Client: My target is bacterial cyclic pyranopterin monophosphate synthase, an enzyme of molybdenum cofactor biosynthesis.

Its sequence is: MAESSPLSHLDEHGAARMVDVSAKADTTREATAEGYVHMEAATLALIQQGGIPKGDVIAVARVAGIMAAKQTSTLIPMCHPLPITGVTVDLASTTETTLHITATVKTTGKTGVEMEALTAVSVAALTVYDMCKAVDRAMRIESVRLLAKSGGKSGTYTAPA

My starting minibinder, 63 residues long, is: MILELEFEENGVKEFIKAEFNMAKPGILNPTEADRQRVLRDIQAAAEMLQRKTGIRITVRRLR

Here is the predicted structure of the unmutated complex.
Amino acid sequence: MAESSPLSHLDEHGAARMVDVSAKADTTREATAEGYVHMEAATLALIQQGGIPKGDVIAVARVAGIMAAKQTSTLIPMCHPLPITGVTVDLASTTETTLHITATVKTTGKTGVEMEALTAVSVAALTVYDMCKAVDRAMRIESVRLLAKSGGKSGTYTAPA
Amino acid sequence: MILELEFEENGVKEFIKAEFNMAKPGILNPTEADRQRVLRDIQAAAEMLQRKTGIRITVRRLR
Repeated sequence: MAESSPLSHLDEHGAARMVDVSAKADTTREATAEGYVHMEAATLALIQQGGIPKGDVIAVARVAGIMAAKQTSTLIPMCHPLPITGVTVDLASTTETTLHITATVKTTGKTGVEMEALTAVSVAALTVYDMCKAVDRAMRIESVRLLAKSGGKSGTYTAPA
Repeated sequence: MILELEFEENGVKEFIKAEFNMAKPGILNPTEADRQRVLRDIQAAAEMLQRKTGIRITVRRLR
């Protein structure tokens, strides 16, 4: 069987190559993304003390990120629905003015979950912004990126430090 | 702590397992009280989000 291109049917003469079906078998796949929300120190203190009137910012952002990972195909048009099996969304302060968000998404399937992880982080960050905008309209969401992925035939990726 | 979130919309149910980190500065070994507090916080957030979105969200602990 061929794996060097589906187009290997095209390897006329020469040298074709095909996509191997076994190379596309279901595997466990995982991706982790991160992002940062920058805010006034007083705002972050309120978040950590539970002083934001609409509720627990961290808890709501975690659930919203999980929901977003599941809804990624409805938001990102080129993404197909995937059977997400696990989503972890963590939010932690890294300085007095910076909230760090990570999301790790897991599936068993034929495609990776990079977009789901990125979407989870992005929506968690937007949720933080939305719940806190009455006290800090100048909050910034920055540095949303893929940190790591694993599980596919293309191997493991880890972002540079 | 591993929780299972069940999302139900238009009669379709979907289940997600999620790990919720209970560590905070100064807490290295979470207690059962810590776990119960986090569970209650996530359940309250799910209730708020259900009211806003109409999607039923049920949270249970898997341990």

What is the site like?

Consultant: It spans a largely hydrophobic target helix, carrying Val60, Val63, Ile66 and Met67, and a neighbouring strand around Val87. Every structure and binding effect here is computed rather than measured.

Client: Is the binder mutant Ala45Met predicted to bind more strongly?

Consultant: Ala45, on the binder's helix, rests against target Ala59 and Val60. The mutant is predicted to bind far more weakly. No reliable pose emerges, and methionine may simply be too large for the space.

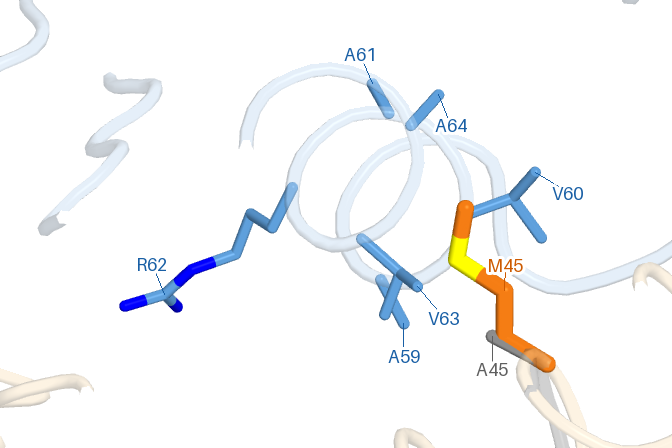
Ala45Met laid onto the earlier design's pose, with the old side chain gray, the new one orange and target residues Ala59 to Ala64 blue. In every panel, a dashed line is a polar contact in that particular model; the text counts only contacts that most of the models share.

Client: Does Ala45Asp, at the same spot, favour or disfavour binding?

Consultant: It strongly disfavours predicted binding and leaves the binder's placement uncertain. Burying a charge against target Ala59 and Val60 would probably be costly.

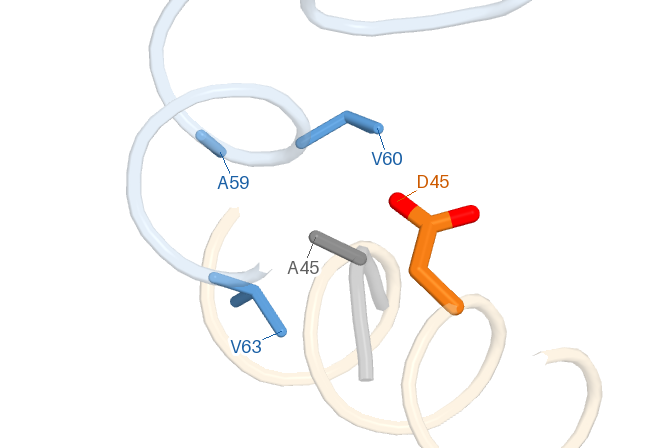
Ala45Asp beside target Ala59, Val60 and Val63.

Client: Is Ile16Met worth synthesizing for tighter binding?

Consultant: Ile16, on the binder's second strand, contacts target Ile66, Lys70, Ile84 and Val87. No, the mutant is expected to bind worse. Its pose is unresolved, but flexible methionine may fill this space less snugly than branched isoleucine.

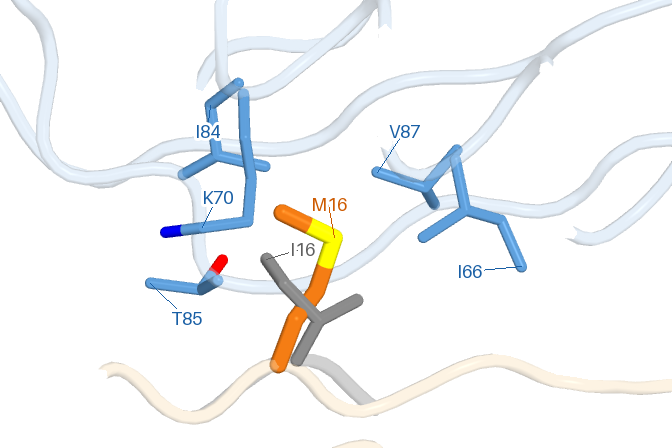
Ile16Met among target Ile66, Lys70, Ile84 and Val87.

Client: Is Leu49Gln predicted to bind more tightly?

Consultant: Leu49, on the binder's helix, covers target Val60, Val63 and Met67. Predicted binding is much weaker with glutamine, and no convincing complex forms. A polar amide likely suits that greasy patch poorly.

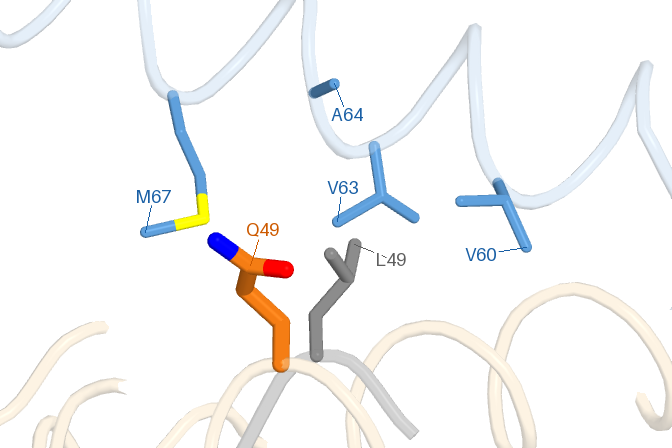
Leu49Gln facing target Val60, Val63 and Met67.

Client: How does Ala45Leu affect binding?

Consultant: Replacing the alanine against target Ala59 and Val60 with leucine heavily disfavours binding in the model. There is no dependable pose, but the result suggests that hydrophobicity cannot make up for excess bulk.

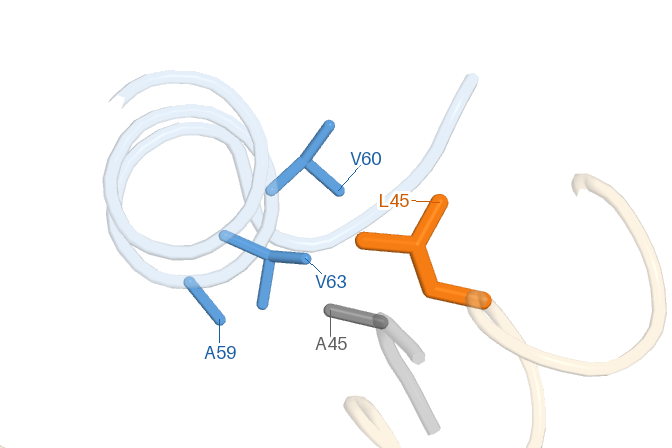
Ala45Leu beside target Ala59, Val60 and Val63.

Client: Would Glu14His be worth making?

Consultant: Glu14, on the binder's second strand, forms a salt bridge with target Lys70. Probably not, since predicted binding looks unchanged. Histidine still leans on that lysine without the bridge. Elsewhere, binder Glu9 gains a hydrogen bond to target Gln71, while binder Lys17 loses one to target Thr85, so gains and losses may cancel.

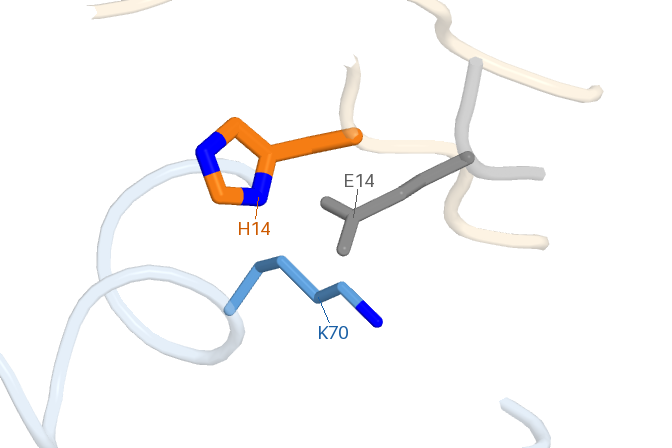
Glu14His next to target Lys70.

Client: Is Asp41Ser predicted to bind more strongly?

Consultant: Asp41, on the binder's helix, lies near target Asp56. Yes, the mutant is predicted to bind more strongly and becomes the current lead. Serine hydrogen-bonds to that aspartate, apparently replacing repulsion between negative charges with an attraction.

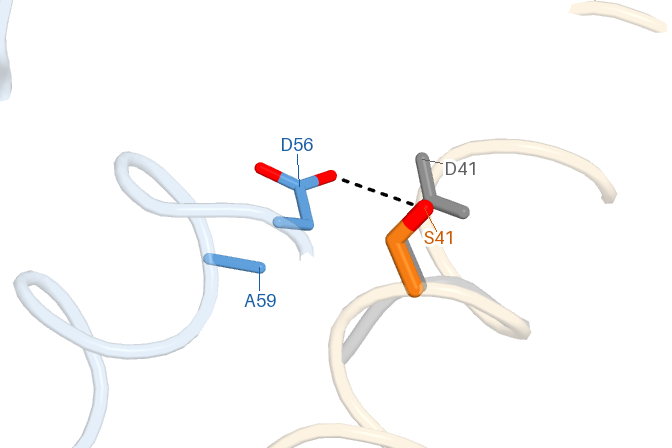
Asp41Ser near target Asp56 and Ala59.

Client: With Ser41 carried forward, does Ile16Asp favour binding?

Consultant: In the current lead, Ile16 touches target Ile66, Lys70, Ile84, Gly86 and Val87. Aspartate sharply disfavours modelled binding and gives no trustworthy pose. It probably sacrifices nonpolar packing and buries a charge, despite the nearby lysine.

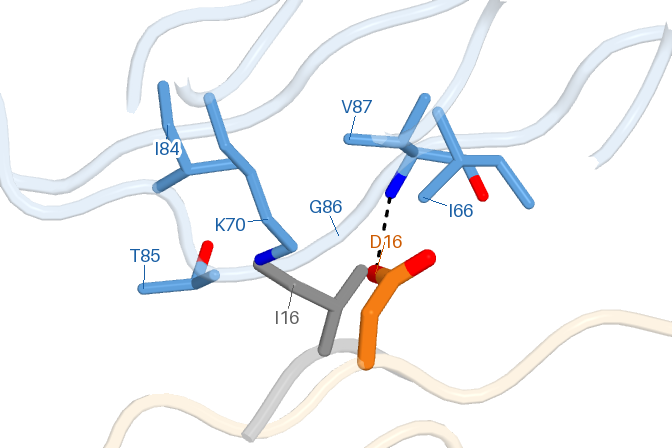
Ile16Asp among target Ile66, Lys70, Ile84 and Val87.

Client: Is Ala45Thr worth synthesizing?

Consultant: Binder Ala45 still meets target Ala59 and Val60. No, the mutant is expected to bind worse. Threonine contacts target Val60 and Val63 instead, and binder Leu49 loses touch with Val60. Even a small branch may disturb the fit between the helices.

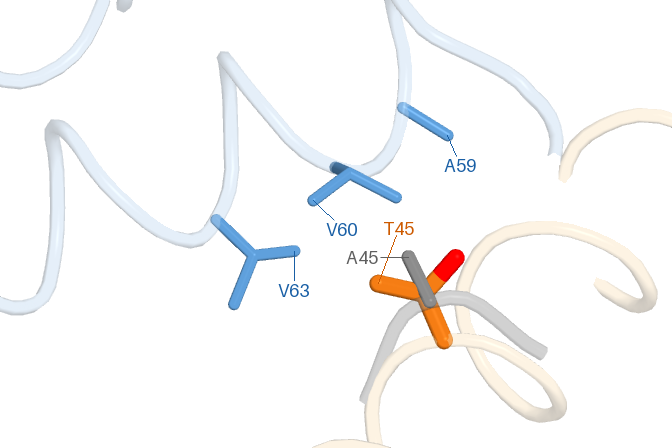
Ala45Thr beside target Ala59, Val60 and Val63.

Client: Is Phe7Leu/Leu49Val predicted to bind more tightly?

Consultant: Phe7, on the binder's first strand, lies against target Ile66, Met67 and Lys70, and binder Leu49 against target Val60, Val63 and Met67. The pair is predicted to bind far more weakly, with no settled pose. Both smaller side chains could leave gaps, though neither mutation can be blamed alone.

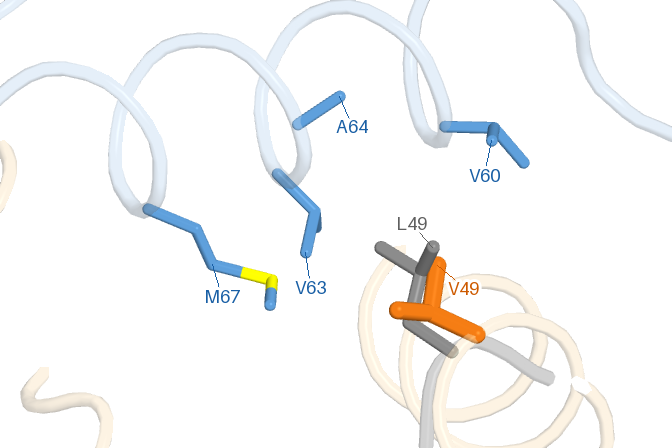
Leu49Val facing target Val60, Val63 and Met67.

Client: Does Ile16Gln/Ile57Met favour or disfavour binding?

Consultant: Binder Ile16 sits between the target's helix and strand, while Ile57, on the binder's third strand, touches target Met67. Together the mutations greatly disfavour predicted binding. Gln16 hydrogen-bonds to the backbone of target Val87, and Met57 meets target Val63. However, binder Lys17 and Glu19 lose their backbone hydrogen bonds to target Thr85, Val87 and Thr88. Disrupted strand pairing is a plausible cause, but the mutations' effects cannot be separated.

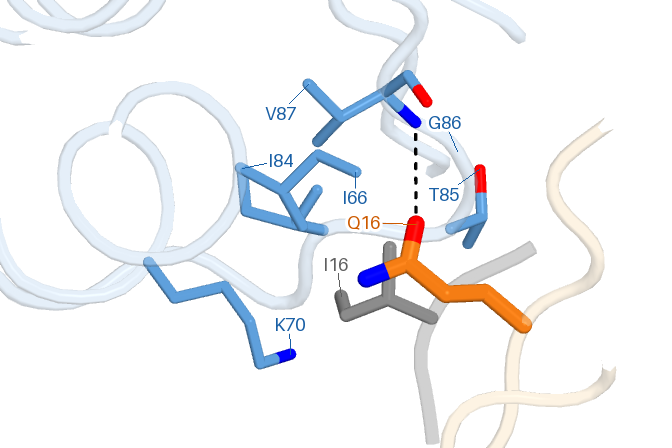
Ile16Gln among target Ile66, Lys70, Thr85 and Val87.

Client: Would Leu5Ile be worth making?

Consultant: Leu5, on the binder's first strand, contacts target Ile66. No, expected binding is far worse, and the binder cannot be placed with confidence. The two side chains are isomers, so shape may matter, but no contacts are available to explain it.

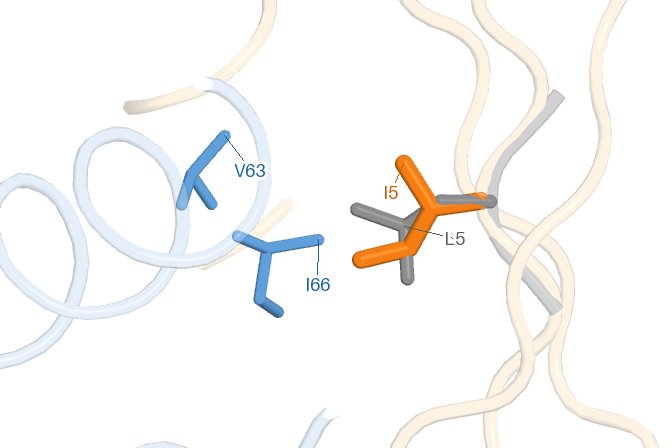
Leu5Ile near target Val63 and Ile66.

Client: Is Phe7Tyr predicted to bind more strongly?

Consultant: That binder ring rests on target Ile66, Met67 and Lys70. No, predicted binding is much weaker. Without a reliable pose, I can only infer that the added hydroxyl lacks room or a hydrogen-bonding partner.

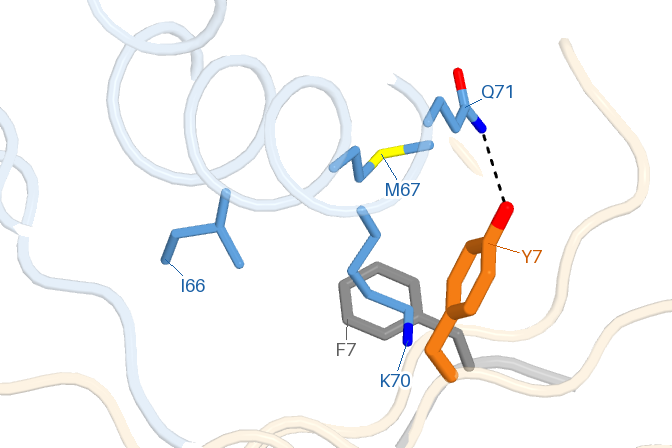
Phe7Tyr against target Ile66, Met67, Lys70 and Gln71.

Client: Does Met48His favour binding?

Consultant: Met48, on the binder's helix, only grazes target Lys54, Gly55 and Val60. Histidine strongly disfavours computed binding and leaves the complex ill-defined. Such light contacts do not explain so large a loss.

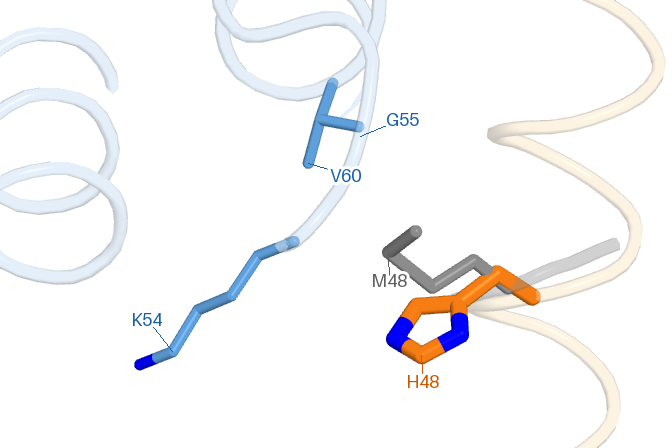
Met48His near target Lys54, Gly55 and Val60.

Client: Is Ala18Ser worth synthesizing?

Consultant: Ala18, on the binder's second strand, lightly brushes target Ile66, Val87 and Thr88. Yes, likely so: predicted binding is far better, and this becomes the current lead. Serine hydrogen-bonds to the backbone of target Val87, probably reinforcing the strand pairing with little added bulk.

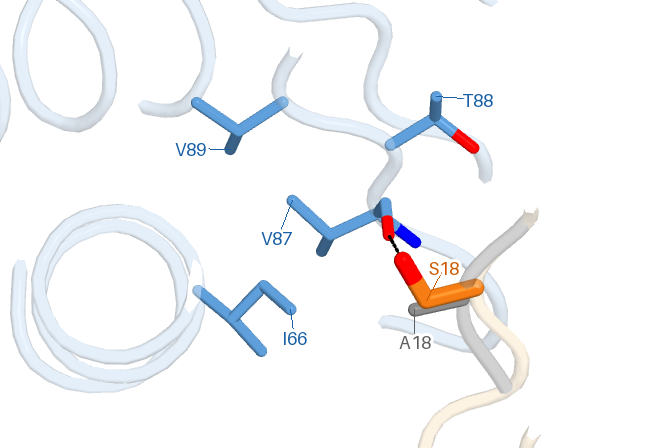
Ala18Ser beside target Ile66, Val87 and Thr88.

Client: On top of Ser18 and Ser41, is Phe20Val/Pro25Leu predicted to bind more tightly?

Consultant: Phe20, on the binder's second strand, leans on target Arg62, while Pro25, in a binder loop, has no lasting target contact. Yes, predicted binding is much stronger, making this the current lead. Val20 keeps the arginine contact, and Leu25 skims target Ile58 and Arg62. Binder Lys24 now reaches target Asp90 and Ala92, and binder Ile42 trades target Ala59 for Arg62. The loop may settle closer, though neither mutation earns the credit alone.

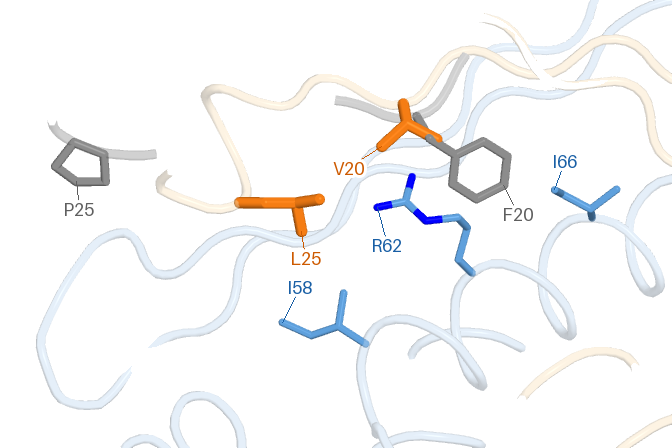
Phe20Val/Pro25Leu near target Ile58, Arg62 and Ile66.

Client: Does Ala45Gly favour or disfavour binding?

Consultant: The current lead's Ala45 still sits against target Ala59 and Val60. Glycine is predicted to do neither, so alanine stays. Glycine makes only faint contact with Val60, while binder Ile57 picks up target Val63. The methyl group seems dispensable, provided the residue stays tiny.

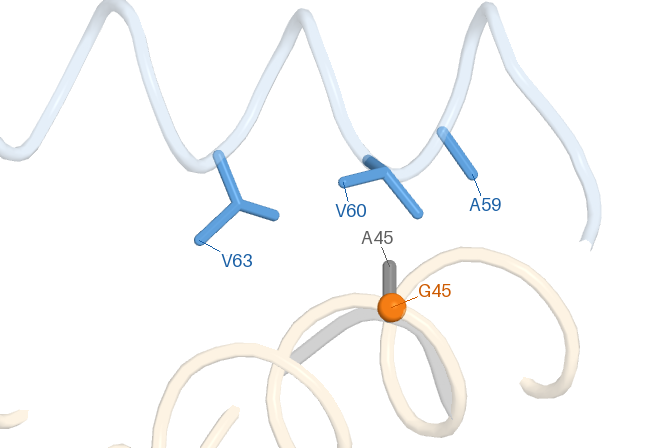
Ala45Gly beside target Ala59, Val60 and Val63.

Client: Which design ranks best overall?

Consultant: The one carrying Ala18Ser/Phe20Val/Pro25Leu/Asp41Ser, which has a confidently modelled interface and far better predicted binding than the start.

Its sequence is: MILELEFEENGVKEFIKSEVNMAKLGILNPTEADRQRVLRSIQAAAEMLQRKTGIRITVRRLR

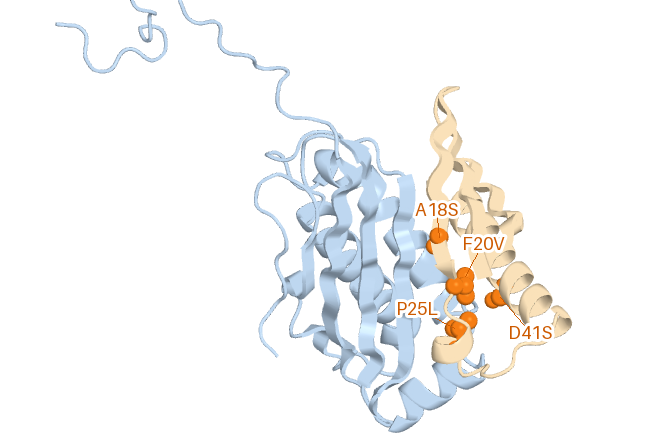
The whole final complex, with the target pale blue, the binder pale orange and the side chains that differ from the start as orange spheres.

Client: What does this target want from a binder?

Consultant: The predictions favour a closely fitted hydrophobic centre. Binder Leu5, Phe7 and Leu49 cover the target helix from Val60 to Lys70, and binder Ile16 bridges to the neighbouring strand. Every mutant altering these four fares worse, even with conservative replacements. Binder position 45 needs a tiny residue, alanine or glycine.

Around that centre, they favour small polar side chains with a partner: binder Ser18 for the backbone of target Val87, and binder Ser41 for target Asp56. They also favour binder Val20 and Leu25, taken together, near target Arg62. The salt bridge from binder Glu14 looks replaceable, at least with histidine.

On the binder, the predictions argue against bulk or charge at 45, polar residues at 16 and 49, a negative charge at 41 and histidine at 48. They also suggest preserving the backbone hydrogen bonds that tie binder Lys17 and Glu19 to the target's strand.